# Substitutions in a nanobody designed against DNA polymerase subunit beta

The target was DNA polymerase subunit beta from Bacteroidales.

Target sequence, possibly a single domain of the protein: MRSLNEYIEIIRKCSDVLRSYFGVTSLRIFGSVARNEQKEDSDVDVCVDMKPNLFLHVELKKFLEEQFGCPVDVVRFHKNMNDFLRRQIEKDGILISL

Starting nanobody (VHH), numbered sequentially along the chain: EVQLVESGGGLVQPGRSLTLSCAASGFTVSTYIMGWYRQAPGKQRELVAAIVNERPMPADSVKGRFTISRDNAKNSIYLQMNSLRPEDTALYYCAAIDLATTSTDPYWGQGTQVTVSS

Folding the sequences together gives this model.
Amino acid sequence: MRSLNEYIEIIRKCSDVLRSYFGVTSLRIFGSVARNEQKEDSDVDVCVDMKPNLFLHVELKKFLEEQFGCPVDVVRFHKNMNDFLRRQIEKDGILISL
Amino acid sequence: EVQLVESGGGLVQPGRSLTLSCAASGFTVSTYIMGWYRQAPGKQRELVAAIVNERPMPADSVKGRFTISRDNAKNSIYLQMNSLRPEDTALYYCAAIDLATTSTDPYWGQGTQVTVSS
């Protein structure tokens, strides 16, 4: 399992692809990695702003898993999302400049 | 020394096709994020297509018209540009980002001009 800073570096190397291919306008890492509580079997939790698109969502998850070398949970931010999840992202989320 | 050399640019009519080539030296293209960027006069440089871990990833604006590919034996990448439009007129650059270091700065080529005009 990598550190938060190592995941941030990977995201920065991929920033143009995230913007131009996937249409991601904002990205946050949240959950155990953002809290520095990750274990060897942890997922990396990622919240993105992008237009809804099922194919791109599935592809983005796979792309990030390939780059991170571990399971990745991708959620798309939207105003009607579950309040508990939204609060978790707001509490812990680390915004990465793209 | 890392070097990227683009070729294949030129003047073409709208609707025609063109293939750009980028020969790399000083590193192995399969171990880098390789990409094509373009810059039109007065505009910012933008990603056109990247290839990451064997996966071609064209920018949304050119998807379906442009295809990036890689030839490991020639240590080169290519951009096949079909159905060219006047708005594709730009200086096209090859770029490489090293995956093995902490640096996020790309290496850049000198660029090759593509002009799409009647």

All structures and binding effects described here were computed, not measured.

## The binding loops around target Lys13, Tyr21 and Glu66

Variant 1 made three substitutions in the starting nanobody: Ile33Leu in CDR1, Asn53Pro in CDR2 and Ala100Arg in CDR3. Ile33 had rested against target Lys13, while Asn53 had only grazed target Glu66 and Gln67, and Ala100 had grazed Lys13. Predicted affinity was essentially unchanged, and the starting design remained the running best. Leu33 lightly touched target Lys13 and Val17, Pro53 made no lasting contact, and Arg100 stayed peripheral. Binder Leu99 gained packing against Lys13 while binder Thr102 lost its packing against target Glu9, so small gains and losses may have cancelled.

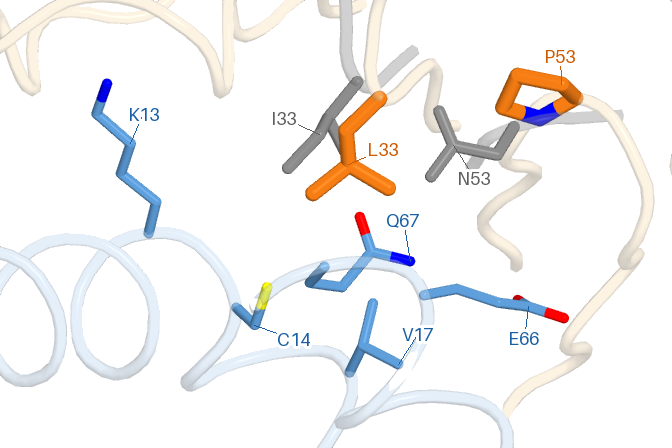
Ile33Leu and Asn53Pro, with old side chains in gray, new ones in orange, and target Lys13, Cys14, Val17, Glu66 and Gln67 in blue. Dashes in these pictures mark polar contacts in a single prediction; the text follows the consensus of the predictions, so the two can differ.

Variant 2 carried Pro58Leu in CDR2, where the proline had lain against target Tyr21. It came out far behind in the prediction. Leu58 only brushed Tyr21, and two binder neighbors lost their hold on target Ser20: Ala59 its packing and Asp60 its backbone-to-backbone hydrogen bond. Proline restricts the backbone, and here it probably held the whole segment in a shape that fitted the target helix.

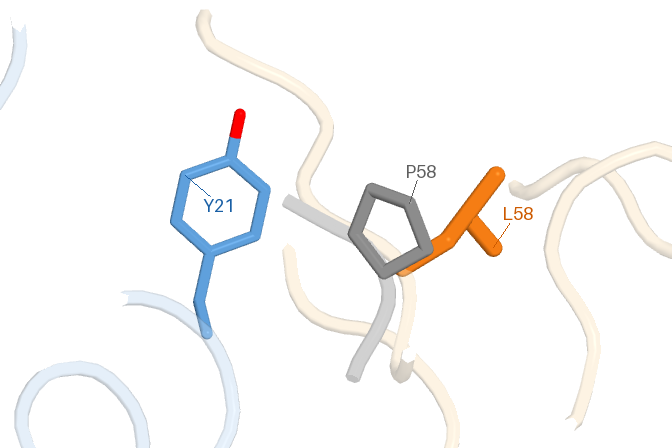
Pro58Leu beside target Tyr21.

Variant 3 introduced Ala100Trp at a CDR3 position that had made only glancing contact with target Lys13. Predicted affinity was lower. Despite its size, the tryptophan also did no more than skim Lys13, and the contacts did not explain the decline.

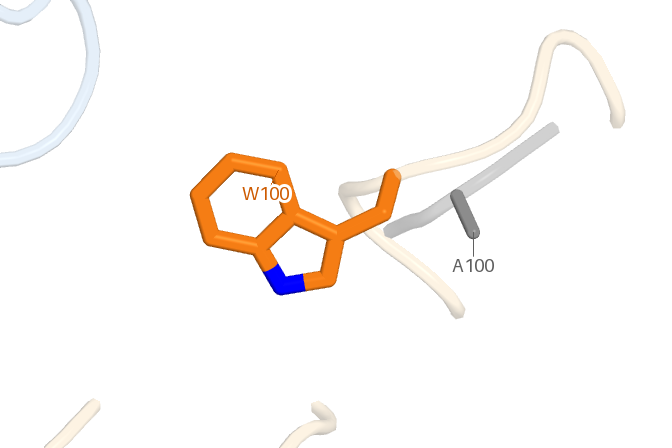
Ala100Trp, with no target residue near enough to be drawn.

Variant 4 combined Pro58Leu with Asp98Tyr and Thr101Asn in CDR3. Pro58 had contacted target Tyr21, and the backbones of Asp98 and Thr101 had hydrogen-bonded to target Lys13. The modelled interface deteriorated sharply, and the nanobody could no longer be placed reliably. Pro58Leu had been very damaging alone and may have sufficed, leaving the effects of the CDR3 substitutions unresolved.

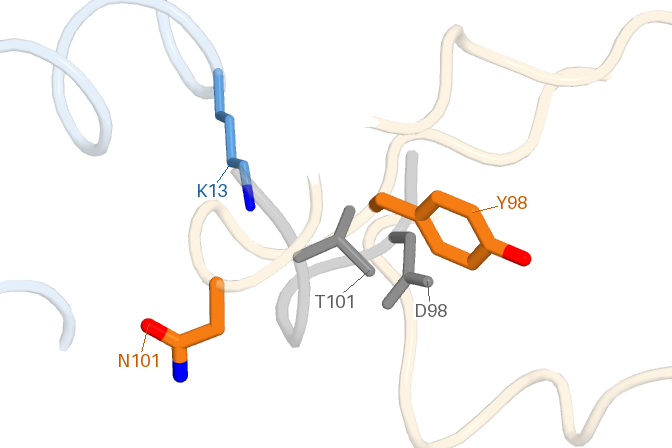
Asp98Tyr and Thr101Asn near target Lys13, with the variant overlaid on the earlier design's pose.

Variant 5 brought together Val52Leu and Arg55Gln in CDR2 and Thr102Lys in CDR3. Val52 had leaned on target Phe63, Arg55 had formed a salt bridge with target Glu66, and Thr102 had touched target Glu9. Predicted affinity was much lower, and no dependable binding orientation emerged. Neutral glutamine could not have kept the salt bridge, but that loss could not be separated from the effects of larger side chains at positions 52 and 102.

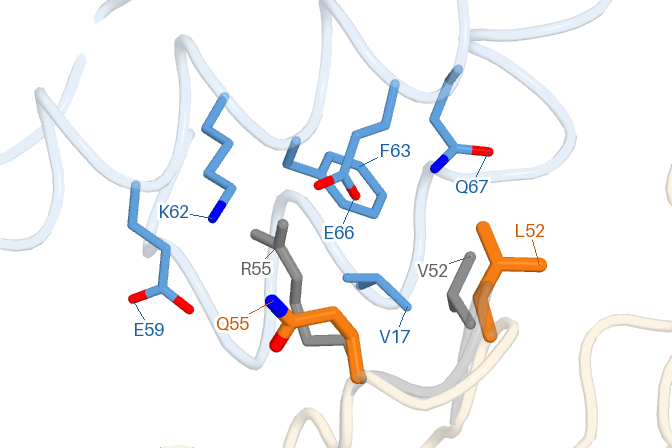
Val52Leu and Arg55Gln, superimposed on the earlier pose, with target Val17, Glu59, Lys62, Phe63, Glu66 and Gln67.

In variant 6, Val52Ser and Pro58Leu in CDR2 accompanied Thr104Tyr in CDR3. The original residues had sat against target Phe63, Tyr21 and Lys13, respectively. The prediction put this variant far behind the running best and left its position on the target uncertain. Pro58Leu was again a likely contributor, although a small polar serine beside Phe63 or a bulky tyrosine beside Lys13 might have added to the cost.

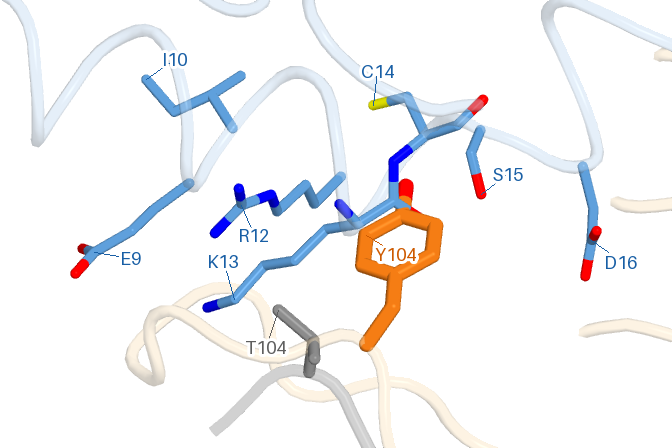
Thr104Tyr, overlaid on the earlier pose, with nearby target residues including Glu9, Arg12, Lys13 and Asp16.

Variant 7 contained only Leu99Asp, at a CDR3 residue whose backbone had hydrogen-bonded to target Lys13. Predicted affinity fell steeply, and the complex had no well-defined arrangement. Although aspartate can pair with lysine, a charge next to binder Asp98, or the loss of the nonpolar leucine, may have disturbed the loop shape that presented the backbone to Lys13.

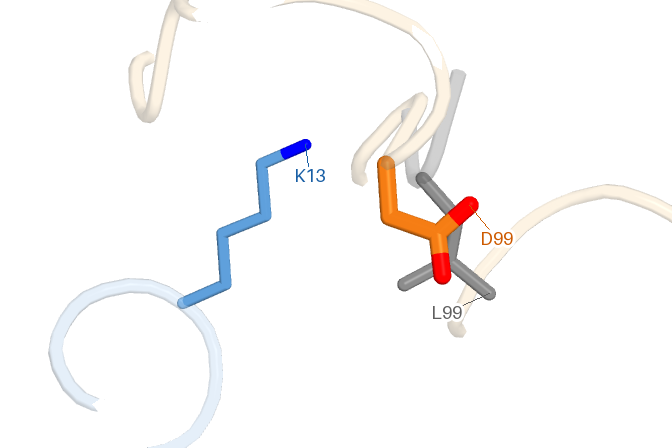
Leu99Asp near target Lys13, with the variant placed in the earlier pose.

## CDR2 and the surface around target Phe63

Variant 8, still built on the starting design, carried Asn53Gln and Met57Leu in CDR2 and Thr101Ser in CDR3. Asn53 had skimmed target Glu66 and Gln67, Met57 had nestled among target Val17, Tyr21, Phe22 and Phe63, and the Thr101 backbone had bonded to target Lys13. The modelled interface improved, and all three substitutions entered the running best. Gln53 and Ser101 kept their predecessors' contacts. Leu57 gave up Phe22 but retained the rest of the hydrophobic patch, and binder Arg55 now also lay against Phe63. Leucine, being less flexible than methionine, may have suited this patch, but no substitution could be credited individually.

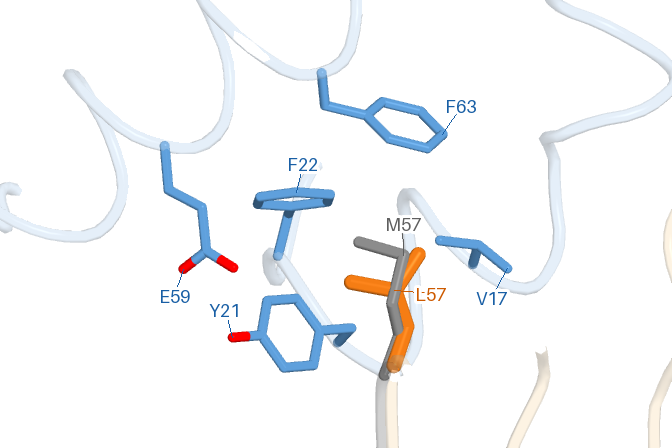
Met57Leu among target Val17, Tyr21, Phe22, Glu59 and Phe63.

Variant 9 added Arg55Trp in CDR2, where the arginine had lain across target Phe63 and Glu66 and formed a salt bridge with the latter. Predicted affinity was higher, making this the running best. Trp55 spread over target Glu59, Lys62, Phe63 and Glu66 and hydrogen-bonded to Glu66, while binder Leu47 lost its packing against target Ser20. The broad indole ring probably more than repaid the lost salt bridge by covering more of the helix, including the nonpolar stems of charged side chains, while still offering a hydrogen-bond donor.

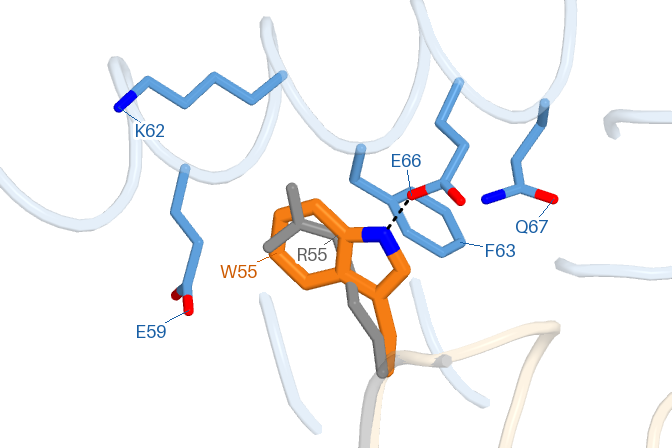
Arg55Trp with target Glu59, Lys62, Phe63, Glu66 and Gln67.

## CDR1 and CDR3 along the target's Lys13 helix

Variant 10 carried Ile33Met, at the CDR1 position that had rested against target Lys13. It came out behind in the prediction and was set aside. Met33 contacted target Cys14 instead, and binder Trp55 lost its packing against target Glu66. The new contact apparently did not make up for those surrendered.

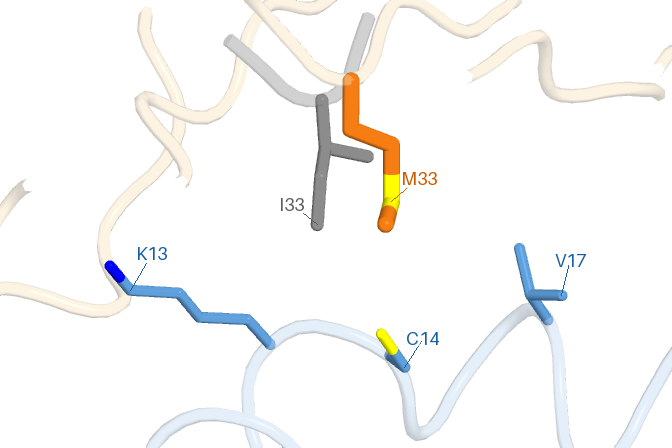
Ile33Met with target Lys13, Cys14 and Val17.

Variant 11 paired Ile33Met with Pro106Lys in CDR3. In the running best, Ile33 still lay against target Lys13, whereas Pro106 had no consistent contact with the target. The pair came out ahead in the prediction, and both substitutions were carried forward. Met33 again shifted to target Cys14 and binder Trp55 again lost its packing against target Glu66, but Lys106 formed a salt bridge with target Asp16. Because only Pro106Lys distinguished this variant from the previous one, the gain could be traced to it, most likely through the new charge pair. Lys106 was never tested with Ile33, so whether the methionine helped in this setting remained unknown.

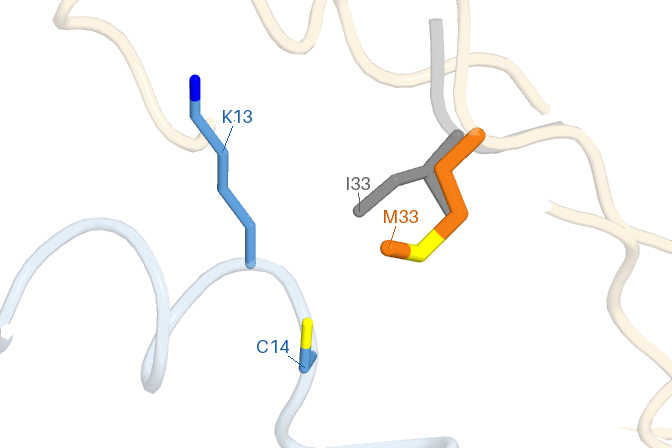
Ile33Met beside target Lys13 and Cys14.

Variant 12 introduced Asp98Met in CDR3, where the aspartate had engaged target Lys13 through a backbone hydrogen bond. The modelled interface deteriorated markedly. That bond survived, but binder Thr104 lost its packing against Lys13 and, farther away, binder Trp55 lost its hydrogen bond to target Glu66. The aspartate side chain may therefore have mattered indirectly, by organizing the loop or by supplying negative charge in the vicinity of the lysine.

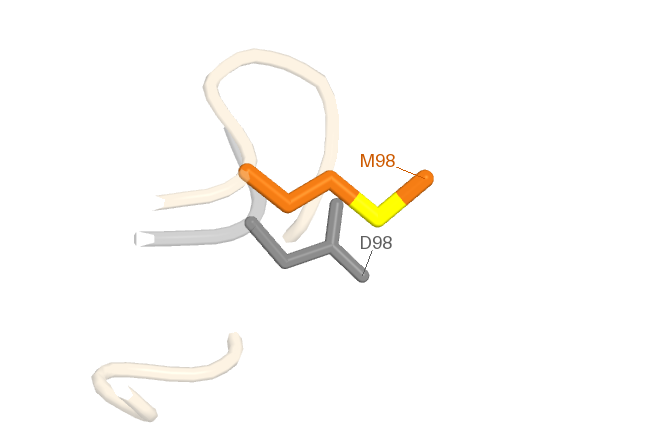
Asp98Met, with no target residue close enough to appear.

## The CDR2 contact patch and the CDR3 tip

Variant 13 combined Leu57Ile in CDR2 with Leu99Ile and Ser101Ile in CDR3. Leu57 had fitted against target Val17, Tyr21 and Phe63, and the backbones of Leu99 and Ser101 had bonded to target Lys13. Predicted affinity was far lower, with no reliable placement of the nanobody. Isoleucine is bulky and branches close to the backbone, so it might have fitted the hydrophobic patch poorly or distorted CDR3, but the responsible positions could not be identified.

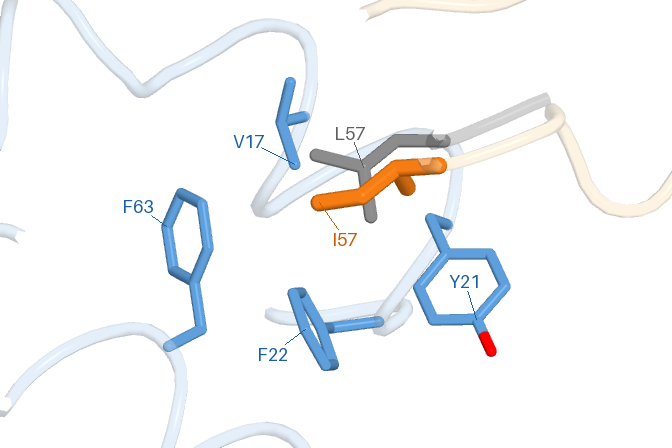
Leu57Ile with target Val17, Tyr21, Phe22 and Phe63.

Variant 14 comprised Trp55Arg in CDR2 and Thr102Ser and Ser103Pro in CDR3. Trp55 had covered target Glu59, Lys62 and Phe63 and hydrogen-bonded to Glu66, while Thr102 and Ser103 had only brushed target Glu9 and Lys13, respectively. In the prediction, it fell far behind. Arg55 formed salt bridges with Glu59 and Glu66 but lacked the ring's packing, and neither Ser102 nor Pro103 stayed in touch with the target. Packing was also lost between binder Gln53 and Glu66 and between binder Ile97 and Lys13. The result agreed with the preference for tryptophan in variant 9, although the CDR3 substitutions, particularly the proline, may also have reshaped that loop.

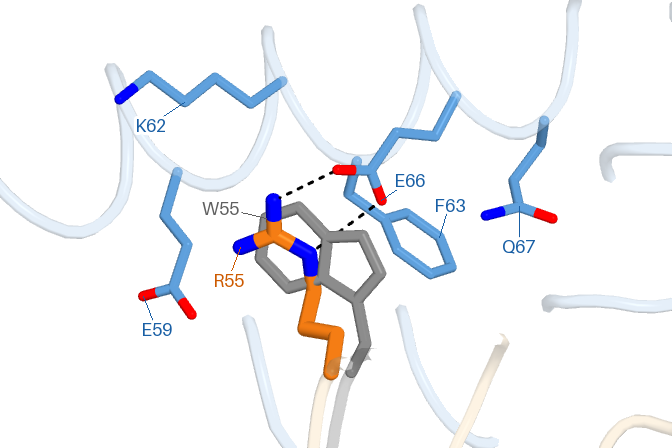
Trp55Arg with target Glu59, Lys62, Phe63, Glu66 and Gln67.

Variant 15 joined Val52Asn and Ala59Tyr in CDR2 with Thr102Arg in CDR3. Val52 had leaned on target Phe63, whereas Ala59 and Thr102 had made marginal contact with target Ser20 and Glu9, respectively. The modelled interface deteriorated severely, leaving the binding orientation unresolved. A polar amide beside Phe63, or crowding by either larger side chain, could have been responsible, but none of these substitutions was examined alone.

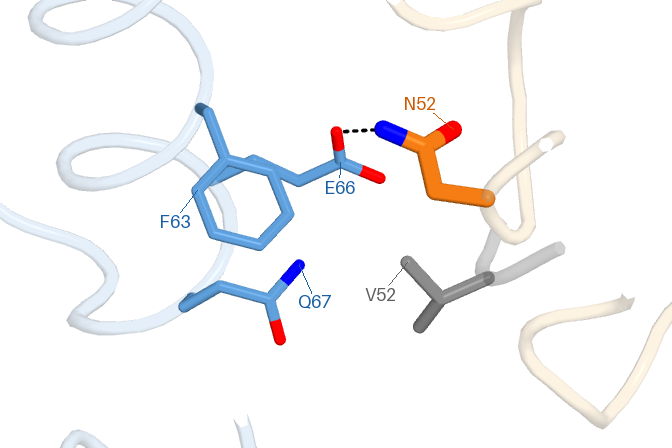
Val52Asn near target Phe63, Glu66 and Gln67.

Variant 16 made the single CDR2 substitution Leu57Tyr, where the leucine had contacted target Val17, Tyr21 and Phe63. Predicted affinity was lower than that of the running best. Tyr57 kept these contacts and also reached target Phe22, and binder Leu47 regained target Ser20. However, binder Val52 and Trp55 lost their packing against target Phe63 and Glu59, respectively, and binder Gln53 lost a hydrogen bond to target Gln67. The larger ring seemed to fill the patch at the expense of neighboring CDR2 contacts.

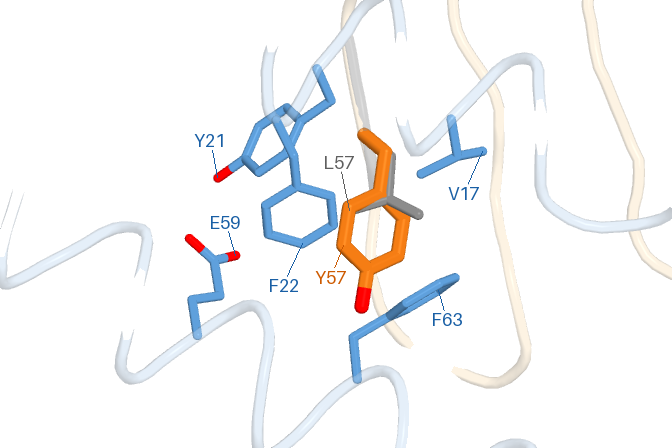
Leu57Tyr among target Val17, Tyr21, Phe22, Glu59 and Phe63.

Variant 17 carried Leu57Glu, replacing the same leucine against target Val17, Tyr21 and Phe63. It came out far behind in the prediction, and no trustworthy arrangement of the complex was obtained. Burying a carboxylate among these largely nonpolar side chains would have stripped it of water without providing a countercharge, which probably explained the result.

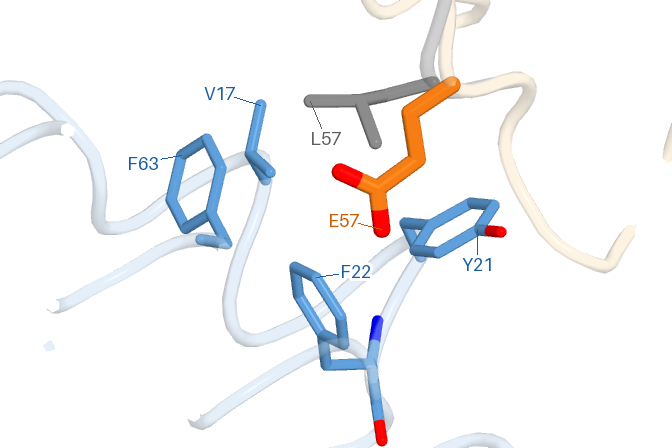
Leu57Glu, overlaid on the earlier pose, with target Val17, Tyr21, Phe22 and Phe63.

## The interface as a whole

The best design overall was variant 11, which differed from the start by Ile33Met, Asn53Gln, Arg55Trp, Met57Leu, Thr101Ser and Pro106Lys. Its predicted affinity was much higher than that of the starting nanobody, and its interface was modelled with confidence.

Final nanobody sequence: EVQLVESGGGLVQPGRSLTLSCAASGFTVSTYMMGWYRQAPGKQRELVAAIVQEWPLPADSVKGRFTISRDNAKNSIYLQMNSLRPEDTALYYCAAIDLASTSTDKYWGQGTQVTVSS

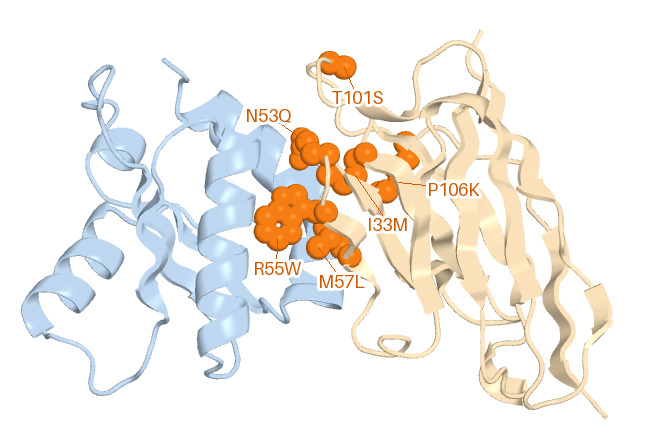
The whole final complex, with the target in pale blue, the nanobody in pale orange and the side chains that differ from the start as orange spheres.

The predictions favored a binder whose CDR2 covered the hydrophobic surface formed by target Val17, Tyr21 and Phe63. Binder position 57 was best served by a medium-sized nonpolar side chain, with leucine ahead of tyrosine and far ahead of glutamate. At position 55, tryptophan's combination of broad packing and a hydrogen bond to target Glu66 was preferred to arginine's charge pairing, and proline was strongly preferred to leucine at position 58. Binder Val52 and Gln53 completed this region, against target Phe63 and target Glu66 and Gln67, respectively, although neither was varied alone.

Around target Lys13, the predictions favored preserving CDR3, with backbone hydrogen bonds from binder Asp98, Leu99 and Ser101 and packing from Ile97 and Thr104. The side chains at positions 98 and 99 mattered even though their hydrogen bonds came from the backbone. A positively charged lysine at binder position 106 complemented target Asp16, which the framework residues Tyr37 and Leu47 also contacted. Binder Met33 lay against target Cys14 but showed no benefit of its own.

The predictions argued against negative charge at binder positions 57 and 99, large aromatic rings at 57 and 100, and the replacement of Pro58 or Asp98. More generally, they favored added contacts that left most of the surrounding CDR2 packing and the CDR3 hold on target Lys13 in place.